Student: The target is anthranilate synthase component II, with this sequence: MLLIIDNYDSFTYNLVQYFQSLNQKVAVFKNDEIQIDTIRQSAPQYLVISPGPNSPDESGISIEVIKEFHKHIPILGICLGHQCIAQAFGGKIIPAPEIMHGKTSEITHHYQGLFTGIPNHFQATRYHSLAVDIMSLPNCFSIDAWADDTIMAISHRQFPLFGLQFHPEAILSQFGLQILENFLRYETQTSI

The starting binder is: MLSKKQEEGLRELARIILRGHSKGKTDEEIAREMKKADPDAYKILVRAAEDPNAEIPARNVVVHLADALFGGEEKFYRLLKKVLNQ

Folding the sequences together gives this model.
């Protein structure tokens, strides 16, 4: 079962459909309608933190979910969720160099993390006015992708914890489904 | 401890690296652009590439970008120092 924390995103349905097409049983809960103990009892195989408005400071349970489960359950954060992942470890979220409202950008990567087998220089949709500050990104993360001068993906060096600033679930994003399938190849880790 | 001006300079250098790589510029072209844009921040970055105990914001830039874009910290340092001496 794949559990999505929905940050009140207008397009959560697209994300759900993508994971369902990858044979996932999807459960969706708003960021203020579920508690840590309920998530733990459901024992999800995957956690996803959705896009959403505002900043990580207004993301409900999202940061707490990341902190509680990242050592044991694969976690993917998209747009706002990506920013929540960085902020959970002390990274700062700052105004993006350019505000993006539904534009595509060319994504450059180096074939690490979720980009294994993904062609370089692909087009993806961006919806954001905020971005992760490279100056404060904690050293436990690596940068897996970027567009122009902005970080587009991060991964934790030790745990299956991934952030994407762009929207793989958007119809104009190339390889979105394949990137999500790469995430699903990671497995729940046993303690110790 | 870095000043706010020094941190902003380093942030601009990091942006130059990301943009240059996205546009297919060579490593040397990127380093020359960085040195021209902010020579003082450039020197701070050279020191941070050599010394793992350098100031945290400068070390973060090195750690994040050297492995991703330049093949490691030693290669990054050698590049930055080569261009510094030009």
């Amino acid at each position: 079962m794949l559990l999505i924390i929905d940050n009140y995103d207008s397009f959560t349905y697209n994300l759900v459909q993508y994971f369902q097409s990858l044979n996932q049983k999807v459960a969706v809960f708003k960021n203020d309608e579920i508690q840590i103990d309920t998530i733990r009892q459901s024992a999800p195989q995957y956690l996803v933190i959705s896009p959403g408005p505002n900043s990580p400071d207004e993301s409900g349970i999202s940061i707490e979910v990341i902190k509680e489960f990242h050592k044991h359950i694969p976690i993917l954060g998209i747009c706002l969720g990506h920013q929540c992942i960085a902020q959970a470890f002390g990274g700062k979220i700052i105004p993006a160099p350019e505000i993006m409202h539904g534009k595509t950008s060319e994504i450059t990567h180096h074939y690490q993390g979720l980009f294994t087998g993904i062609p370089n220089h692909f087009q993806a949709t961006r919806y954001h006015s905020l971005a992760v500050d490279i100056m404060s990104l904690p050293n436990c993360f690596s940068i897996d992708a970027w567009a122009d001068d902005t970080i587009m993906a991060i991964s934790h060096r030790q745990f299956p914890l991934f952030g994407l600033q762009f929207h793989p679930e958007a119809i104009l994003s190339q390889f979105g489904l394949q990137i999500l399938e790469n995430f699903l190849r990671y497995e729940t880790q046993t303690s110790i | 401890m870095l000043s706010k001006k020094q941190e902003e300079g380093l942030r601009e250098l990091a942006r130059i690296i990301l943009r240059g790589h996205s546009k297919g510029k060579t490593d040397e072209e990127i380093a020359r652009e960085m040195k021209k844009a902010d020579p003082d921040a450039y020197k701070i970055l050279v020191r941070a590439a050599e010394d793992p105990n350098a100031e945290i914001p400068a070390r973060n830039v090195v750690v994040h970008l050297a492995d991703a874009l330049f093949g490691g910290e030693e290669k990054f340092y050698r590049l930055l120092k080569k261009v510094l001496n030009q």

Tutor: All the structures and outcomes here are computed predictions, untested by experiment.

Student: Is the H21->N candidate predicted to bind more strongly than the starting design?

Tutor: Yes, more strongly. H21, in the binder's first helix, rests against W146 on a target strand. Asparagine keeps that contact and adds a hydrogen bond to the tryptophan, which plausibly explains the gain, although a few contacts shift elsewhere too. This candidate becomes the template, the design that further mutations build on.

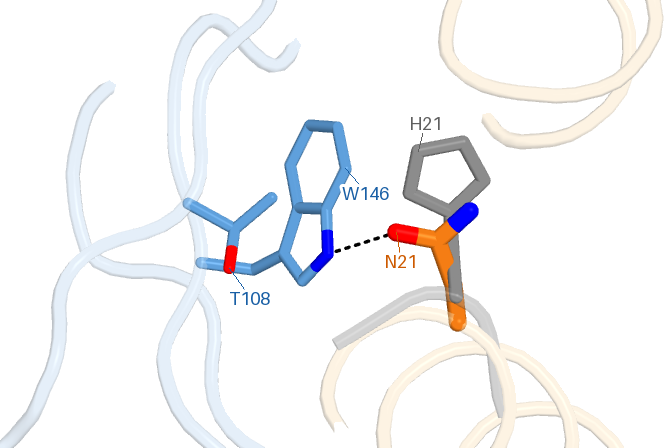
H21->N is shown with the old side chain in gray, the new one in orange, and target residues T108 and W146 in blue. The close-ups each come from a single predicted structure, whose polar contacts are dashed; the text goes by what most predictions agree on, which may be fewer bonds.

Student: How would L65->K change the interaction with the target?

Tutor: It is predicted to weaken it greatly. L65, in the binder's fourth helix, lies against the target's I134. With lysine there, the binder cannot be placed reliably, so there are no new contacts to interpret. A charged group is probably a poor replacement for leucine against this nonpolar surface.

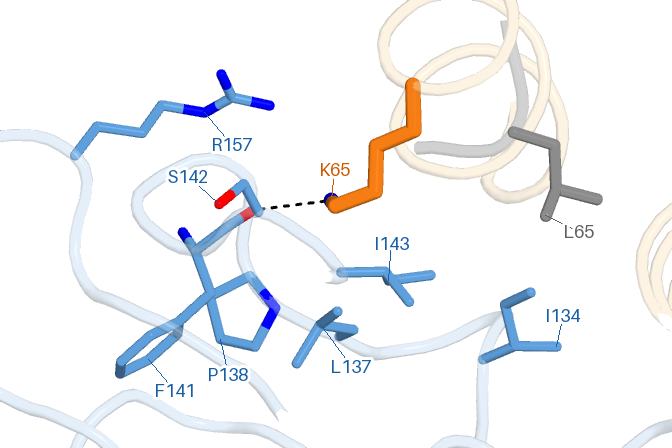
L65->K is shown with target residues including I134, L137, F141 and I143.

Student: I need a binder at least as good as the template. Does L65->R clear that bar?

Tutor: No, its predicted binding falls far short. Arginine gives up leucine's contact with target I134 and finds no stable partner. The binder's N60 and V61 also lose contact with target M135, and its N21 loses the hydrogen bond to target W146. A long, charged side chain seems to fit badly enough to unsettle both helices.

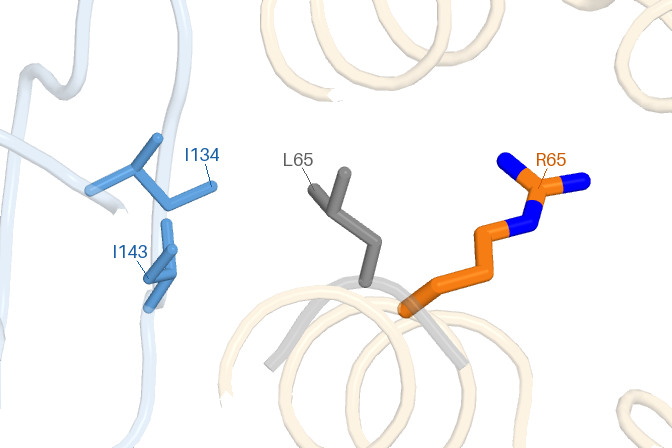
L65->R is shown with the target's I134 and I143.

Student: For N60->T, in which direction does binding move, if any?

Tutor: There is no clear predicted change. N60, in the binder's fourth helix, touches the target's M135 and hydrogen-bonds to its backbone. Threonine loses that bond but sits against both M135 and neighboring S136, which may compensate. The template keeps N60.

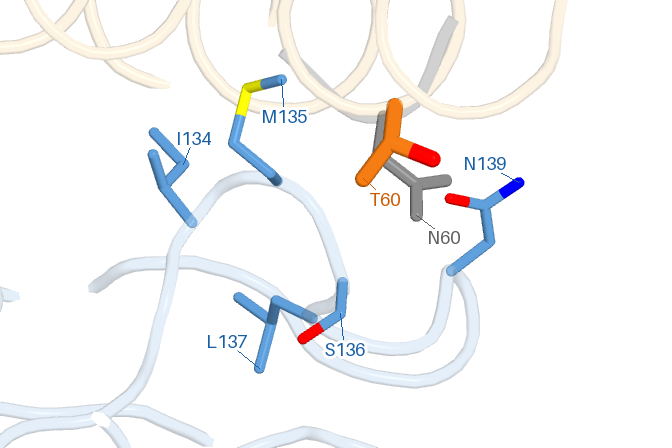
N60->T is shown beside target residues I134, M135, S136, L137 and N139.

Student: With A68->G, would the binder hold the target more firmly?

Tutor: No, much less firmly, according to the prediction. The binder's A68 only grazes the target's H110, I143 and W146, and glycine just brushes H110. Also lost are the hydrogen bond from binder N21 to target W146 and a salt bridge from binder D67 to target R157. Glycine lacks alanine's methyl group and tends to destabilize helices, so it may loosen this part of the fourth helix.

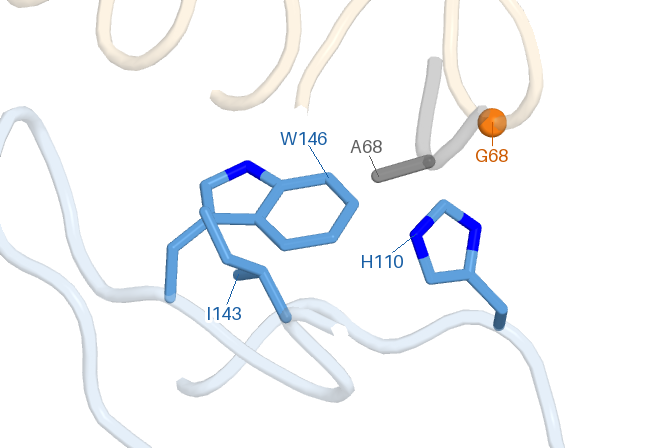
A68->G is shown with the target's H110, I143 and W146.

Student: Is the R11->L candidate a stronger binder than the template?

Tutor: No, it is predicted to be far weaker. R11, in the binder's first helix, forms a salt bridge with the target's D133 and lies against its I94 and M135. Leucine retains only the M135 contact. Arginine appears to suit this spot because it offers both a long hydrocarbon stem for packing and a positive tip for the aspartate.

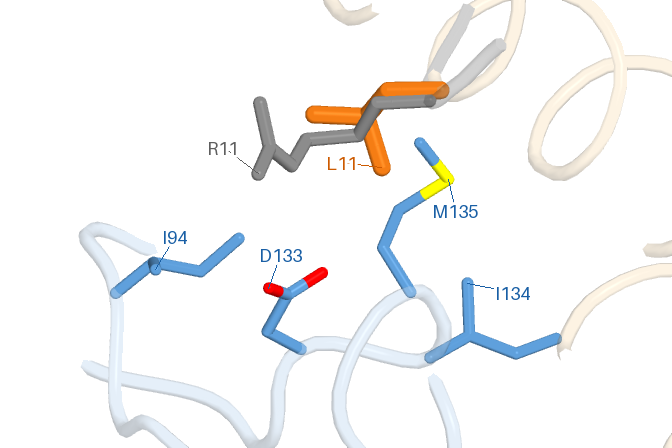
R11->L is shown among target residues I94, D133, I134 and M135.

Student: What would E7->D do to the interaction?

Tutor: It would weaken it sharply in the model. E7, in the binder's first helix, reaches the target's M135. Aspartate has the same charge but is one carbon shorter and hardly reaches that methionine, and the binder's V61 loses its contact with it too. Length therefore seems to matter here.

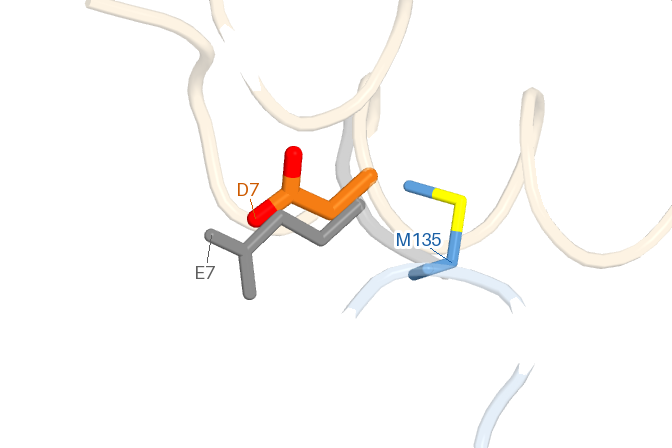
E7->D is shown next to the target's M135.

Student: Does L18->T at least match the template?

Tutor: No, its predicted binding is much poorer. L18, in the binder's first helix, spans the target's W146 and D149, whereas threonine reaches only W146. Some packing appears elsewhere, but binder A14 parts from target I134, and two hydrogen bonds go: binder N21 to target W146, and the backbone link from binder R19 to target D148. The shorter, more polar side chain probably supports this stretch less well.

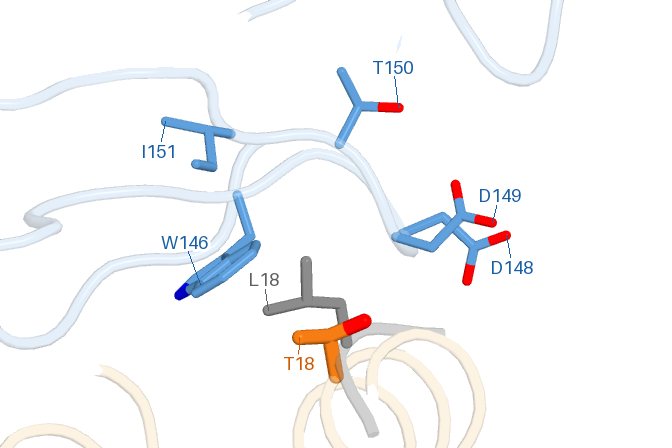
L18->T is shown with target residues W146, D148, D149, T150 and I151.

Student: Which way does binding go with H64->W?

Tutor: Steeply downward, by the prediction. H64, in the binder's fourth helix, nestles among the target's I134, L137 and I143 and hydrogen-bonds to the target backbone at L137 and F141. The tryptophan candidate has no trustworthy bound arrangement, so its contacts are unknown. Its larger ring is likely too bulky, and it cannot both donate and accept hydrogen bonds as histidine can.

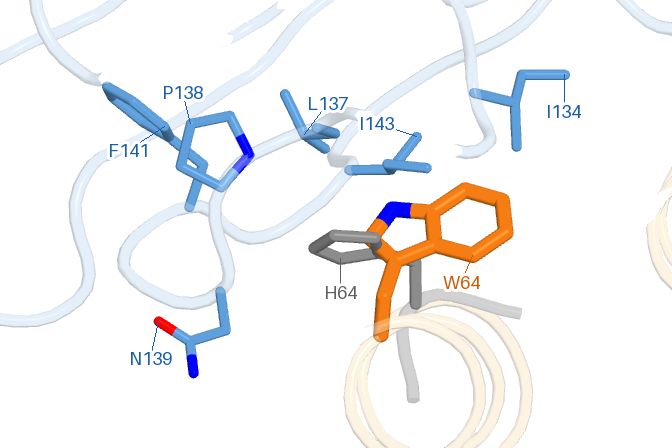
H64->W is shown with target residues including I134, L137, F141 and I143.

Student: Would N60->Y give the binder a firmer hold?

Tutor: No, the expected hold is less firm. Tyrosine spreads along the target from M135 through N139 but gives up asparagine's hydrogen bond to the M135 backbone. Threonine loses that bond without a clear penalty, so the cost here more likely comes from accommodating the large ring. Touching more of the target need not mean a better fit.

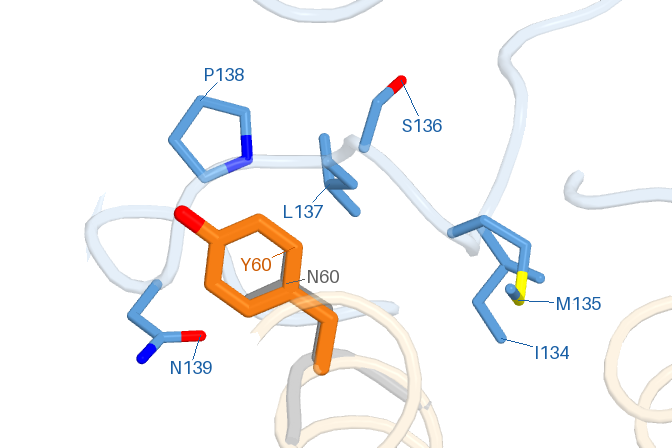
N60->Y is shown along target residues I134 through N139.

Student: Does L69->I make a stronger binder than the template?

Tutor: Yes, it is predicted to be stronger. At this position in the fourth helix, both leucine and isoleucine lean on the target's W146. With isoleucine, the binder's A68 also settles against that ring. Branching closer to the backbone may let the helix sit more snugly there. The template now carries N21 and I69.

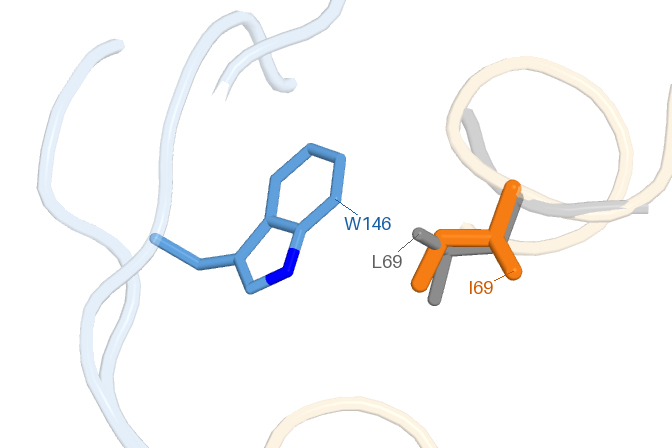
L69->I is shown beside the target's W146.

Student: How would L18->T affect the interaction on this new template?

Tutor: It would again weaken predicted binding greatly. Leucine here touches the target's W146, D149 and T150, and threonine keeps the first two. Binder L65 gains contact with target W146, but as before, the binder's A14 leaves target I134 and its R19 and N21 lose their hydrogen bonds to target D148 and W146. The repeat suggests that leucine helps position its neighbors.

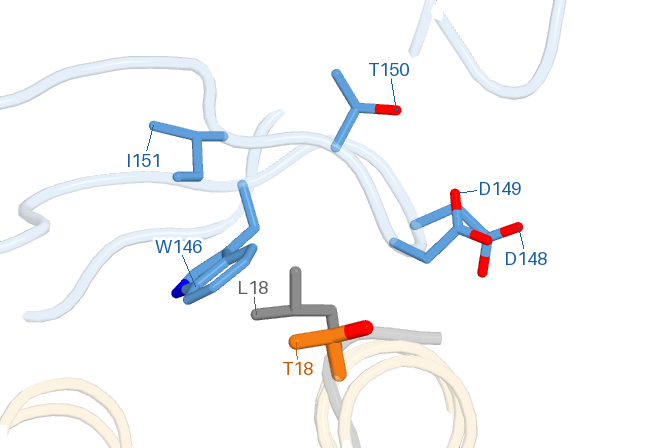
L18->T in the I69 template is shown with target residues including W146, D149 and T150.

Student: Is the P57->G candidate at least as good as the template?

Tutor: Yes, and it surpasses it in predicted binding. Both proline and glycine, early in the fourth helix, only skim the target's M135, and binder S22 loses a hydrogen bond to the backbone of target D148. The contacts don't explain the gain, though removing proline's rigid ring might let the backbone adjust. G57 joins the template.

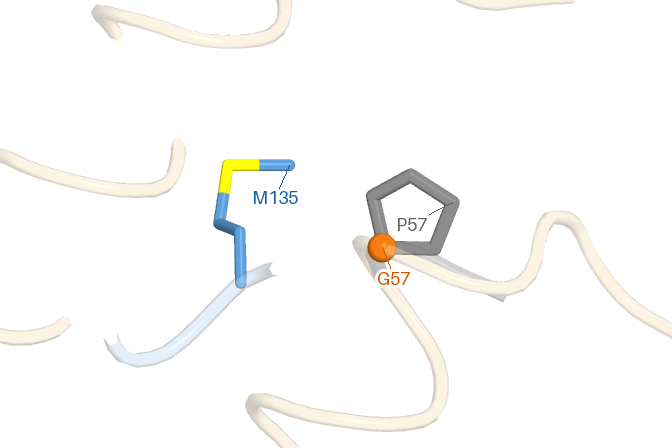
P57->G is shown near the target's M135.

Student: In which direction does L65->F shift binding?

Tutor: Downward, with a large predicted loss. Phenylalanine touches the target's I134 as leucine does. The binder's N60 gains a hydrogen bond to target N139 and its A68 meets target H110, but its E7 and N60 no longer sit against target M135. Taken with lysine and arginine, this suggests that the site needs leucine's size and shape as well as its nonpolar character.

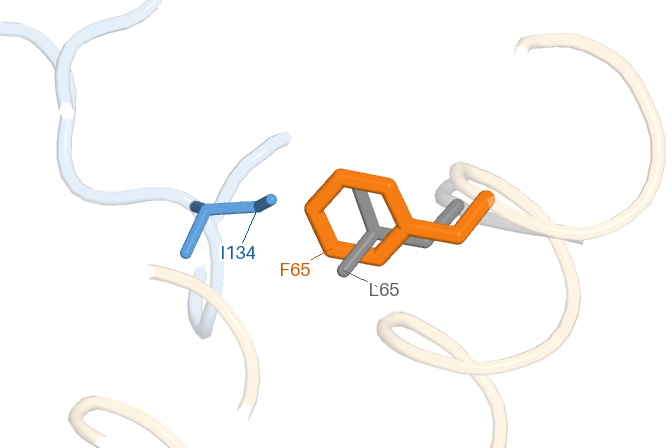
L65->F is shown with the target's I134.

Student: Would the binder grip more firmly with L18->A?

Tutor: No, the modelled grip is far looser. Alanine still touches the target's W146 and D149 but misses T150. Although binder L65 picks up target W146, binder N21 loses both its packing and its hydrogen bond there, and the backbone bond from binder R19 to target D148 goes. Since alanine is nonpolar, lost bulk is the likelier cause shared with threonine.

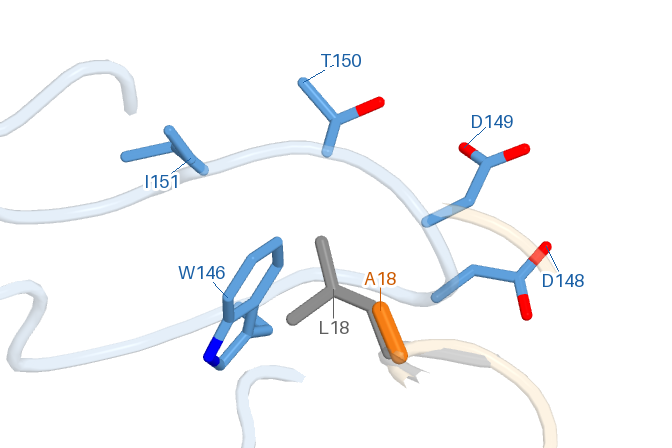
L18->A is shown with target residues including W146, D148, D149 and T150.

Student: Is the I56->V candidate stronger than the template?

Tutor: No, its predicted binding is about equivalent. Isoleucine and the smaller valine both make only glancing contact from the fourth helix to the target's M135, so trimming a carbon probably matters little. The template keeps I56.

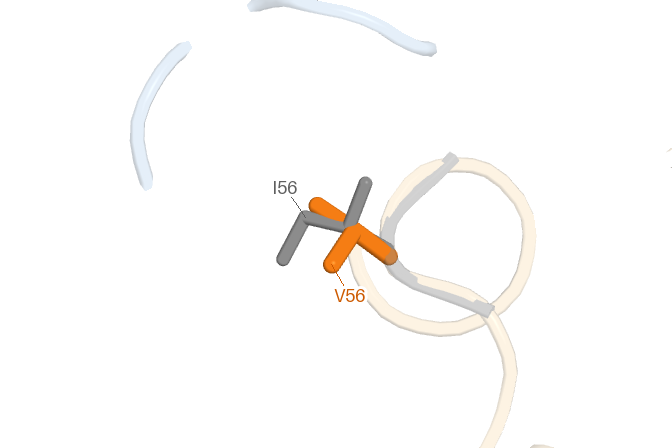
I56->V is shown with no target residue close enough to be drawn.

Student: Which design is best overall?

Tutor: The one combining H21->N, L69->I and P57->G. Its predicted binding is far better than the starting design's, and its interface is modelled with confidence.

Its sequence is: MLSKKQEEGLRELARIILRGNSKGKTDEEIAREMKKADPDAYKILVRAAEDPNAEIGARNVVVHLADAIFGGEEKFYRLLKKVLNQ

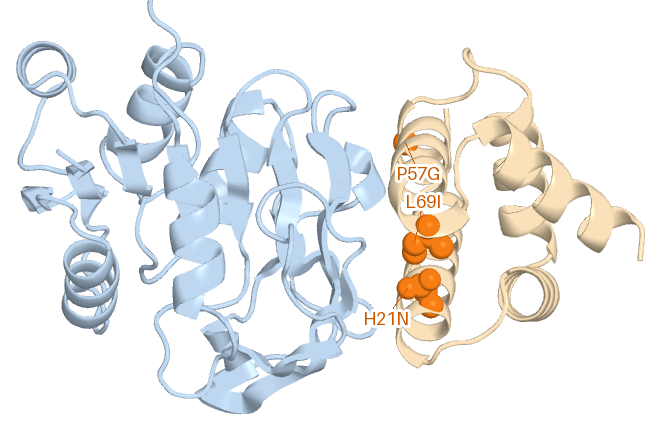
The whole final complex is shown with the target in pale blue, the binder in pale orange, and the side chains that differ from the start as orange spheres.

Student: So what does this target want from a binder?

Tutor: The predictions favor two helices that fit closely around the target's I134, M135 and W146, supported by well-placed polar groups. On the binder's first helix, they favor glutamate's reach at 7 toward target M135, arginine at 11 for target D133, leucine's bulk at 18, and asparagine at 21 to hydrogen-bond with target W146.

On the fourth helix, they favor histidine at 64 for packing and bonding to the target backbone, leucine at 65 against target I134, and alanine at 68 with isoleucine at 69 against target W146. Glycine is preferred over proline at 57, while 56 tolerates valine and 60 tolerates threonine.

They argue against shortening the side chains at 7 or 18, giving up the salt bridge at 11, putting glycine at 68 or a positive charge at 65, and placing large aromatic rings at 60, 64 or 65.